# Tuning a nanobody against a RelE/ParE family toxin

The target is a RelE/ParE family toxin from a type II toxin-antitoxin system of Euryarchaeota. Its site combines an exposed strand with a helical face where charged side chains surround a hydrophobic patch.

Target sequence: MSYRVKVHRRVEKFLKTIPKKEKERIKVLILSLENPYEVPHVRVKGEKGVYRARVGKYRILYSVFEEEGLVLVLKVDKRERVYG

Starting nanobody (126 residues): QVQLQESGGGLVMTGGSLRLSCAVSGRISGIDYVAWFRQAPGKEREFVSGMDWITGSTYSADSVKDRFTISRDKTKNTVYLQMNSLKPEDTAVYYCAARILEPSDDPNWLEVSVYWGQGTQVTVSS

Backbone model:
């Protein structure tokens, strides 16, 4: 069963600022989220229905609303090494 | 509203080549990305190669990047996957997919619509 996928505008804005290779990989992941449980992910502790996936040094946060058949792609950010 | 039809699959010997086609029809305005995926028996569907429909920029999975090339013919609304140096592990059903990104009712959100083809079988024998 496929889900409807919505992407927050800030995600698309963020994607414009990153290198082509990583941008395309994240687009592929978002395209795959119509089947959200088939995408490699980690559940976010303490937040029901919220998941995190990784593409290289980027993390993609999304929520799955099973009753509505909906995935919301909330944000993408980049991990940076604090000590390095 | 968008229909995709793959063709060009078949049986080929190890080291051989095939070219897959994906004909895109229907309400094609708004497509911003097209990609090939594949699914082998007992495995999950995996990304193969994709193209930004606006810029023409391409990206392929590491396992195929030296052997497979995605391309298009804008006059025919057709996407291709040229597969060279085929290996038995490339055996799978190959799917094309198209992404449309549209405004939603909520101004902060964009609707992502993904359309899939029916798939074409590629079998690589030793």
């Amino acid at each position: 069963m496929s889900y409807r996928v919505k992407v927050h505008r800030r995600v698309e804005k963020f994607l414009k600022t990153i290198p082509k290779k990583e941008k395309e990989r994240i687009k592929v992941l978002i395209l795959s989220l119509e089947n959200p449980y088939e995408v490699p992910h980690v559940r976010v502790k303490g937040e029901k229905g919220v998941y995190r996936a990784r593409v290289g040094k980027y993390r993609i946060l999304y929520s799955v609303f099973e009753e509505e058949g909906l995935v919301l792609v909330l944000k993408v950010d980049k991990r940076e090494r604090v000590y390095g | 509203q968008v229909q995709l039809q793959e063709s060009g699959g078949g049986l080929v010997m190890t080291g051989g080549s095939l070219r897959l086609s994906c004909a895109v029809s229907g309400r094609i305005s708004g497509i911003d990305y097209v990609a090939w995926f594949r699914q082998a028996p007992g495995k999950e569907r995996e990304f193969v190669s994709g193209m930004d429909w606006i810029t023409g920029s391409t990206y392929s999975a590491d396992s195929v990047k030296d052997r497979f090339t995605i391309s298009r013919d804008k006059t025919k609304n057709t996407v291709y996957l040229q597969m060279n140096s085929l290996k038995p592990e490339d055996t799978a059903v190959y799917y094309c997919a198209a992404r449309i990104l549209e405004p939603s009712d909520d101004p902060n959100w964009l609707e992502v619509s993904v359309y899939w083809g029916q798939g074409t079988q590629v079998t690589v024998s030793s």

The structures and binding changes here are computed, and none is confirmed by measurement. Numbering is sequential along each chain, with no antibody scheme. Target residues are labelled as such, and all others are the binder's. Each variant is made from, and compared with, the best design so far, called the parent sequence.

At the start, CDR3 runs along the strand, with backbone hydrogen bonds to target Val5, Val7 and Arg9. CDR1, CDR2 and several framework aromatics cover the helical face around target Lys27, Val28 and Leu31.

## CDR3 and the edges of the site

In the computational screen, Arg99 to Ile with Val114 to Arg is predicted to weaken binding. Position 99 trades a salt bridge with target Glu12 for contact with target Leu31, while Arg114 adds a salt bridge to target Glu34 and a hydrogen bond to the backbone of target Tyr3. Leu101 also leaves target Glu12. These mixed changes don't clearly explain the drop.

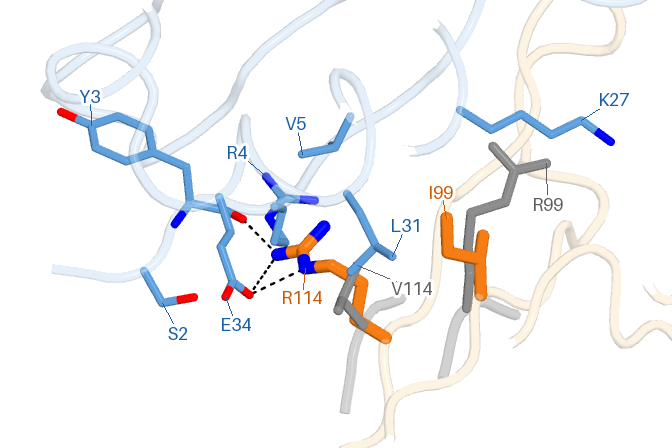
Arg99 to Ile and Val114 to Arg near target Tyr3, Lys27, Leu31 and Glu34, with old side chains gray, new ones orange and target residues blue. These views use one predicted model apiece and draw its polar contacts as dashes; the text follows the consensus of the predictions, so the two can differ.

The variant with Leu101 to Trp and Glu111 to Pro is predicted to be a much weaker binder, and it has no reliable bound structure. In the parent sequence, Leu101 touches target Glu12 and Glu111 pairs with target Arg4. Proline removes that charge and may distort the strand pairing, though tryptophan's bulk could also matter.

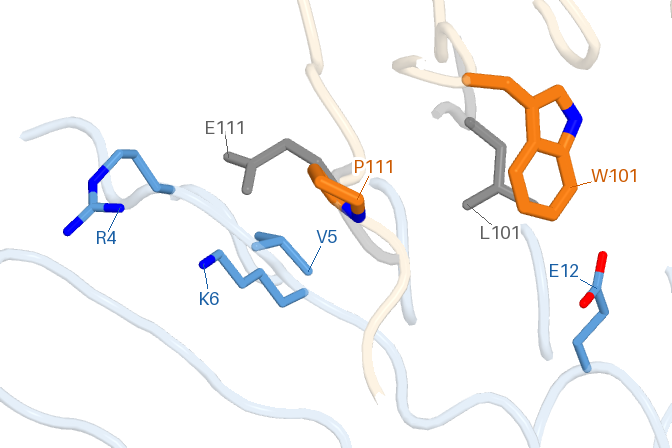
Leu101 to Trp and Glu111 to Pro, with target Arg4, Lys6 and Glu12.

Introducing Tyr59 to Arg and Leu110 to Met is expected to lower binding. Tyr59 lies across target Lys21, Glu24 and Arg25, whereas arginine keeps only the last, where like charges probably repel. Met110 retains the backbone bond to target Val7 but loses contact with target Glu12.

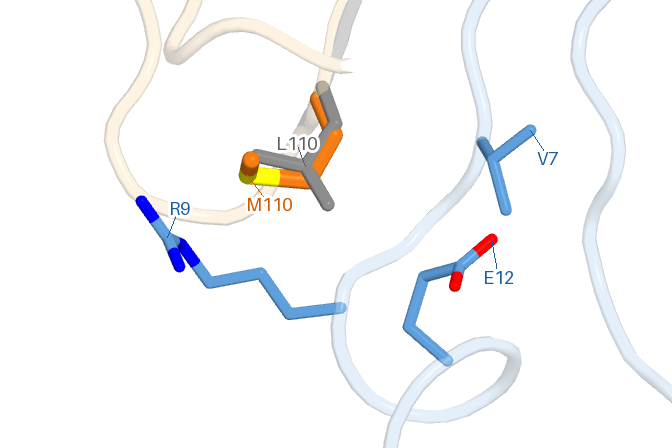
Leu110 to Met beside target Val7, Arg9 and Glu12.

## Along the target strand

With Leu101 to Met and Trp109 to Tyr, the binder is a stronger predicted hit and becomes the parent sequence. Met101 still touches target Glu12, and Tyr109 covers target Lys6, Val7, His8, Leu72 and Leu74, giving up only target Val73. Ser104 and Asp105 now reach target Lys6, the latter through a salt bridge. The loop may sit better, but neither substitution can be credited alone.

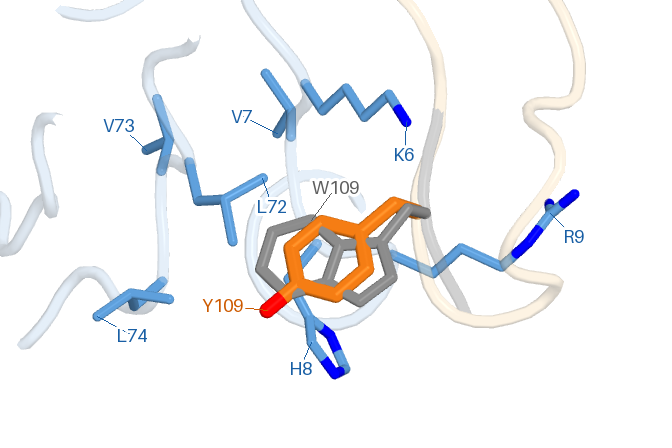
Trp109 to Tyr against target Lys6 through Arg9 and Leu72 through Leu74.

For Asn108 to Leu with Tyr109 to Phe, predicted binding is far lower, and the binder cannot be placed with confidence. In the parent sequence, Asn108 rests on target His8 and shares a backbone bond with target Arg9. Both substitutions strip polar groups from the loop, which might alter its shape, but the cause is unresolved.

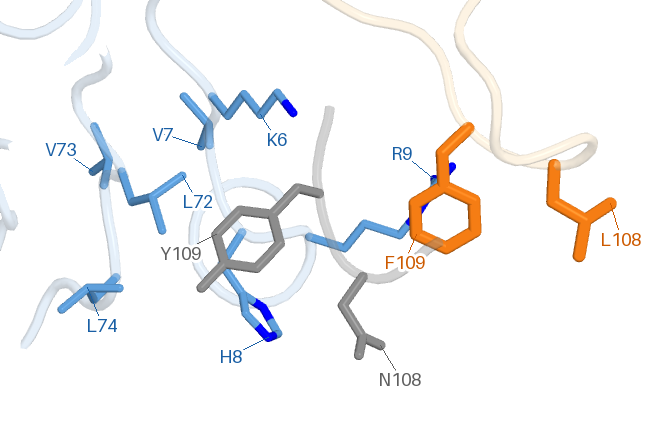
Asn108 to Leu and Tyr109 to Phe, overlaid on the parent's pose near target His8, Arg9 and Leu72.

The screen predicts that Arg99 to Tyr with Tyr109 to Gly weakens binding greatly. Tyr99 gives up the salt bridge to target Glu12 and lies against target Lys27, Ile30 and Leu31. Gly109 loses the ring's broad contact and only grazes target Arg9. Uncovering that surface is a plausible cost, although several polar contacts with the helix also disappear.

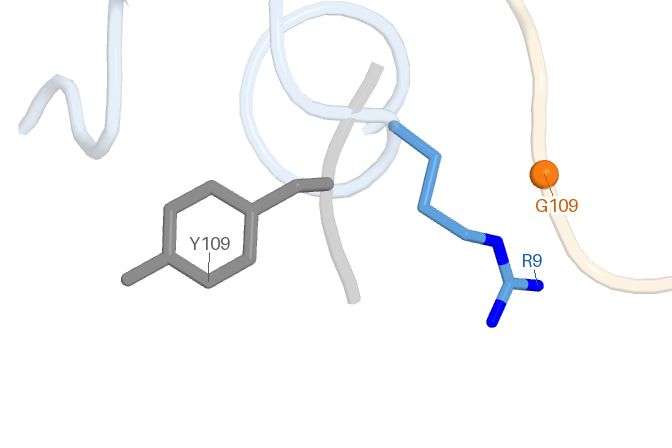
Tyr109 to Gly near target Arg9, with the old binder overlaid on the new pose.

The variant carrying Pro107 to Trp and Val112 to Ser is computed to be a far weaker binder, with no trustworthy pose. In the parent sequence, Pro107's backbone bonds to target Arg9, and Val112 nestles against target Val5 and Val7. Losing either proline's rigidity or valine's hydrophobic contact could loosen the loop.

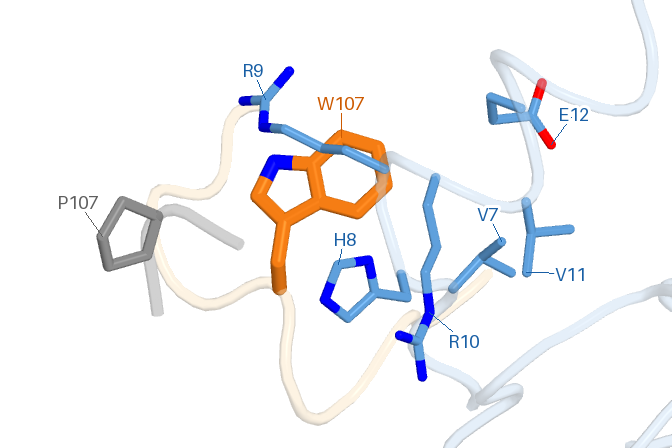
Pro107 to Trp, overlaid on the parent's pose beside target Val7 through Glu12.

Introducing Asn108 to Leu and Val112 to Trp is predicted to lower binding sharply. Leu108 keeps its backbone bond but leaves target His8, and Trp112 loses the backbone bond to target Val5. The binder shifts, taking Ser104 and Asp105 off target Lys6. Tryptophan may be too large here, though Leu108 also appears in an earlier large loss.

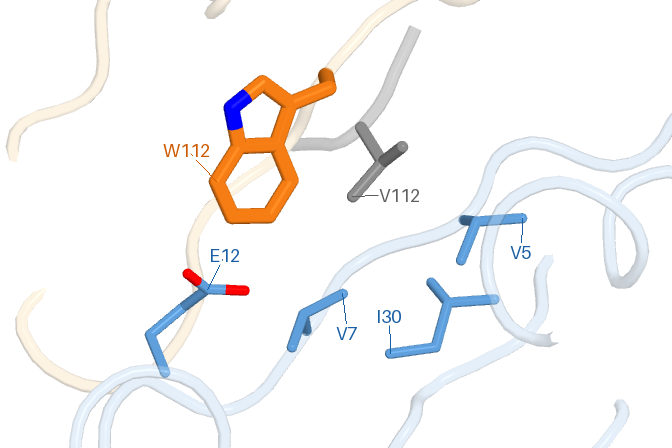
Val112 to Trp among target Val5, Val7, Glu12 and Ile30.

## The helical face and the neighbouring strand

With Tyr33 to Phe and Arg99 to Met, the binder is a far stronger predicted hit, and both substitutions join the parent sequence. Phe33 loses a hydrogen bond to target Glu24 but adds contact with target Val28. Met99 gives up the salt bridge to target Glu12 and lies against target Lys27 and Leu31.

Arg99 had held a positive charge close to target Lys27, which now gains a salt bridge from Asp32. Relieving that repulsion may help. However, the Ile99 and Tyr99 variants gain the same bridge and still fare worse, so side-chain shape or the accompanying substitutions presumably matter too.

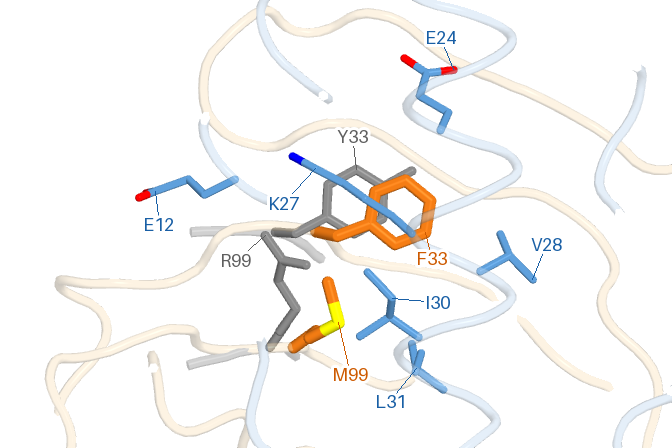
Tyr33 to Phe and Arg99 to Met, with target Glu12, Glu24, Lys27, Val28 and Leu31.

For Tyr59 to Arg with Tyr109 to Leu, modelled binding is lower. Arg59 loses contact with target Val28 and the backbone hydrogen bond to target Glu24. Leu109 reaches target His8 and Leu72 but no longer target Lys6 or Val7. Both replacements cover less of the site than the rings do, which may explain the decline.

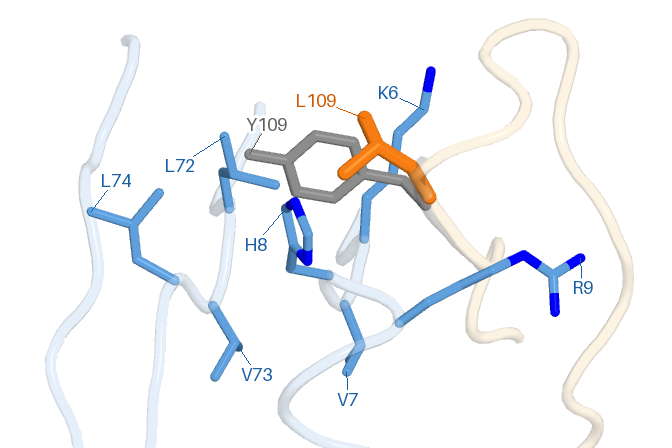
Tyr109 to Leu beside target Lys6, Val7, His8 and Leu72.

The variant with Asn108 to Ser and Tyr109 to Trp is predicted to bind about as well as the parent sequence, which stays in place. Serine reproduces asparagine's contacts with target His8 and Arg9, and tryptophan covers the same residues as tyrosine. Asp105 loses its salt bridge to target Lys6 with no evident net cost.

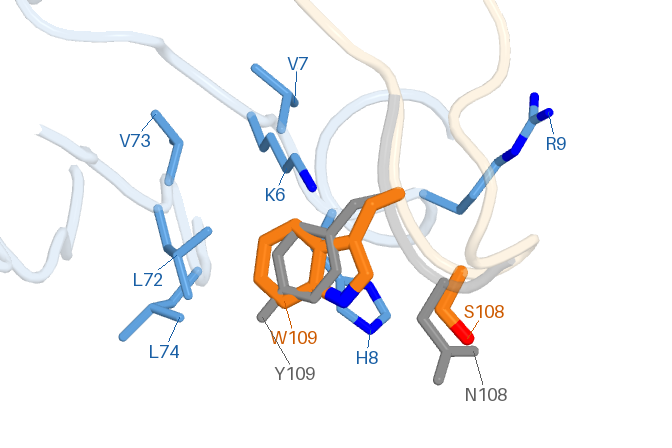
Asn108 to Ser and Tyr109 to Trp, with target Lys6, His8, Arg9 and Leu72.

## CDR2 and the charged rim

Introducing Ser57 to Thr and Ser104 to Ala is expected to leave binding essentially intact, and neither is carried forward. Thr57 stays against target Lys20 but drops the hydrogen bond to target Glu24. Ala104 sits more closely on target Lys6, while Asp105 loses its bridge there. These small exchanges may be unimportant or may cancel.

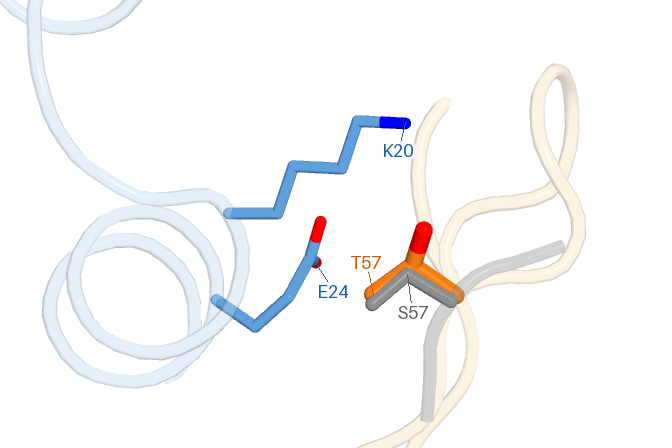
Ser57 to Thr near target Lys20 and Glu24.

With Ser57 to Lys and Glu111 to Gly, the binder is a much weaker predicted hit. Lys57 puts a positive side chain against target Lys20, and positions 57 and 59 both lose hydrogen bonds to target Glu24. Gly111 forfeits the salt bridge with target Arg4 and most contact with target Lys6. It may also make the paired segment too flexible.

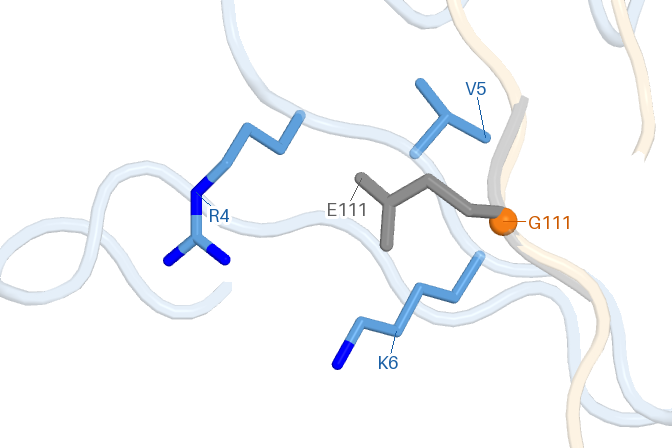
Glu111 to Gly opposite target Arg4, Val5 and Lys6.

For Asp32 to Gln with Ser57 to Tyr, computed binding is lower. Neutral Gln32 cannot keep the salt bridge to target Lys27, and Phe33 also slips off that lysine. Tyr57 spreads over target Lys20, Lys21 and Glu24, but the hydrogen bonds from positions 57 and 59 are gone. The added packing apparently fails to repay the polar losses.

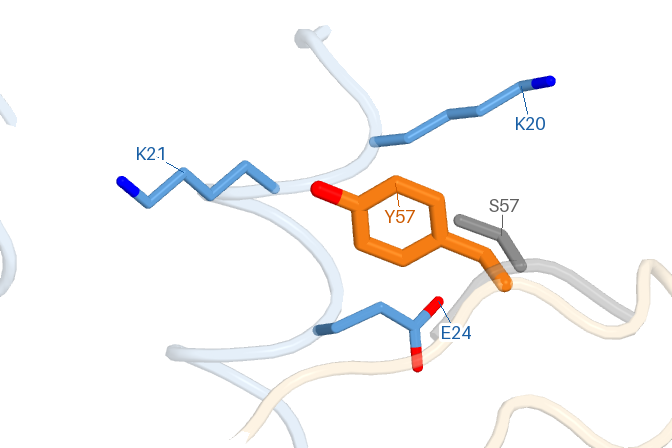
Ser57 to Tyr against target Lys20, Lys21 and Glu24.

## The CDR3 strand and CDR1

In the screen, Pro107 to Ala with Leu110 to Asp is predicted to weaken binding. Both positions keep their backbone bonds. Like leucine, Asp110 touches target Arg9 and Glu12, so its new salt bridge to the first comes with likely repulsion from the second. Glu111 also loses its bridge to target Arg4.

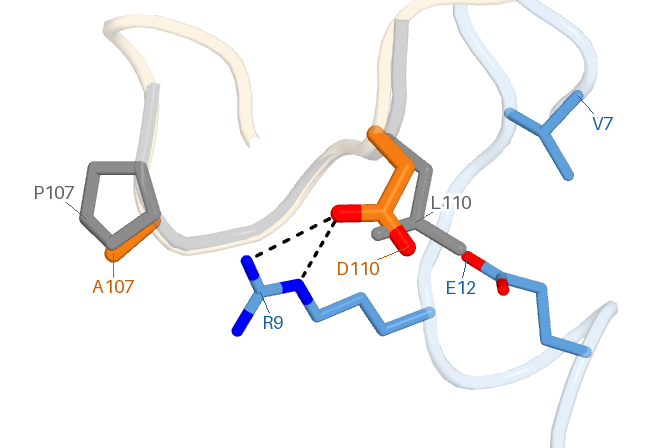
Pro107 to Ala and Leu110 to Asp, with target Val7, Arg9 and Glu12.

The variant combining Tyr109 to Gly and Val114 to Ile is modelled as a far weaker binder. Ile114 keeps valine's contacts with target Leu31 and Glu34, whereas Gly109 merely brushes the strand and leaves target Leu72 entirely. Both Gly109 variants suffer large losses, suggesting that the ring matters, although neither tests it alone.

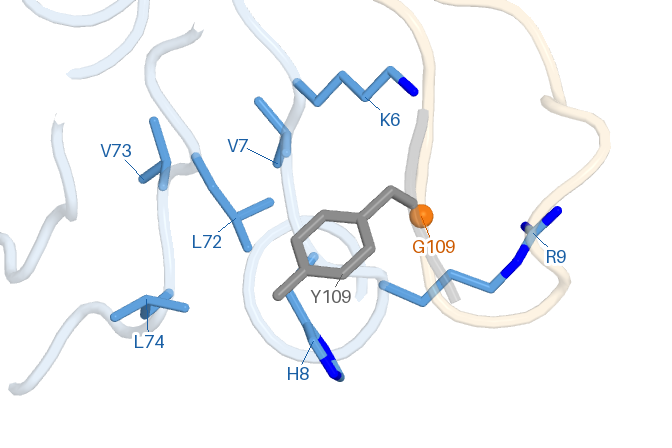
Tyr109 to Gly beside target Lys6, Val7, His8 and Leu72.

Introducing Phe33 to Tyr and Tyr109 to Trp is predicted to leave binding about the same, so the parent sequence stands. Tyr33 regains its hydrogen bond to target Glu24, and Trp109 matches tyrosine's contacts. Restoring both starting residues costs little, which hints that the two methionines matter more to the earlier gains than the ring swaps.

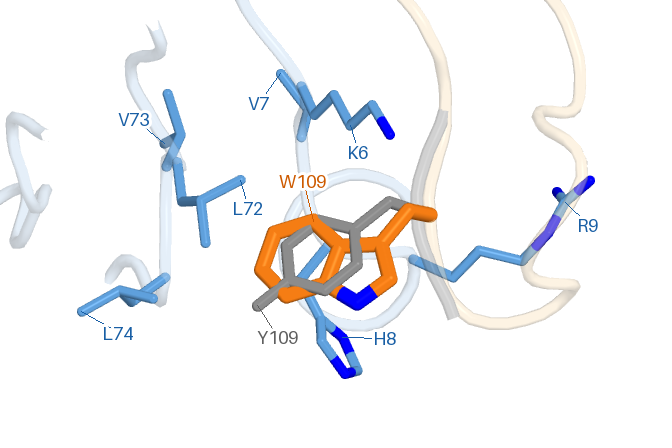
Tyr109 to Trp against target Lys6, Val7, His8 and Leu72.

For Asp32 to Glu with Leu110 to Phe, predicted binding is lower. Glu32 keeps the salt bridge to target Lys27 but no longer lies against it, and Phe110 retains leucine's contacts. Met101 moves from target Ile30 to target Val7, and Tyr59 loses its backbone bond to target Glu24. The larger side chains may disturb their neighbours, but the contacts give no firm explanation.

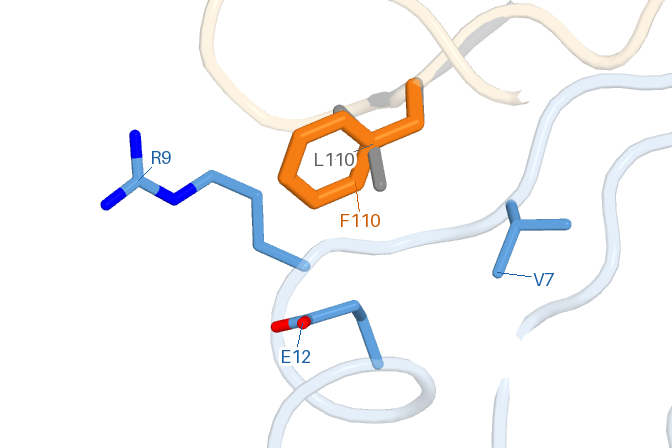
Leu110 to Phe near target Val7, Arg9 and Glu12.

## The whole interface

The best design carries Tyr33 to Phe, Arg99 to Met, Leu101 to Met and Trp109 to Tyr. It is predicted to bind far better than the starting nanobody, and its interface is modelled with confidence.

Final sequence: QVQLQESGGGLVMTGGSLRLSCAVSGRISGIDFVAWFRQAPGKEREFVSGMDWITGSTYSADSVKDRFTISRDKTKNTVYLQMNSLKPEDTAVYYCAAMIMEPSDDPNYLEVSVYWGQGTQVTVSS

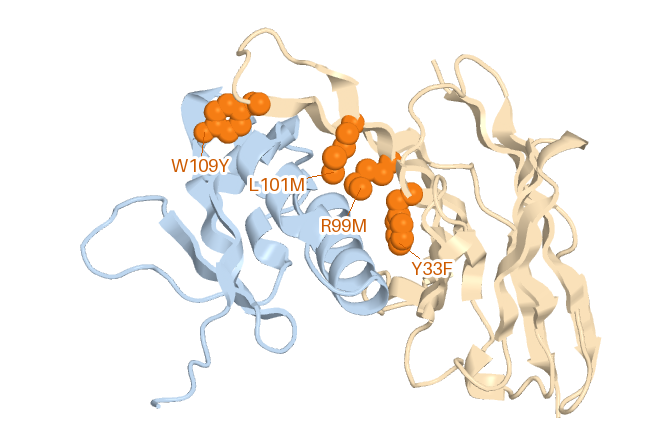
The final complex, with the target pale blue, the binder pale orange and the side chains that differ from the start as orange spheres.

Because substitutions come in pairs, preferences at single positions are inferences. Along the strand, the predictions favor backbone pairing from binder positions 108, 110 and 112 to target Arg9, Val7 and Val5. The side chains that suit it are a small polar one at 108, tyrosine or tryptophan at 109, leucine at 110, glutamate at 111 facing target Arg4, and a compact valine at 112, with Pro107 retained.

On the helical face, they favor methionines at 99 and 101 against target Lys27, Ile30 and Leu31, and aromatics at 33 and 59 over target Glu24 and Val28. Asp32 and Asp52 pair with target Lys27, a small hydroxyl side chain suits 57, and Phe37, Phe47, Val114 and Trp116 complete the hydrophobic cover.

The predictions argue against glycine or leucine at 109, leucine at 108, glycine or proline at 111, serine or tryptophan at 112, and positive charges at 57, 59 or 99 beside the target's basic helix residues.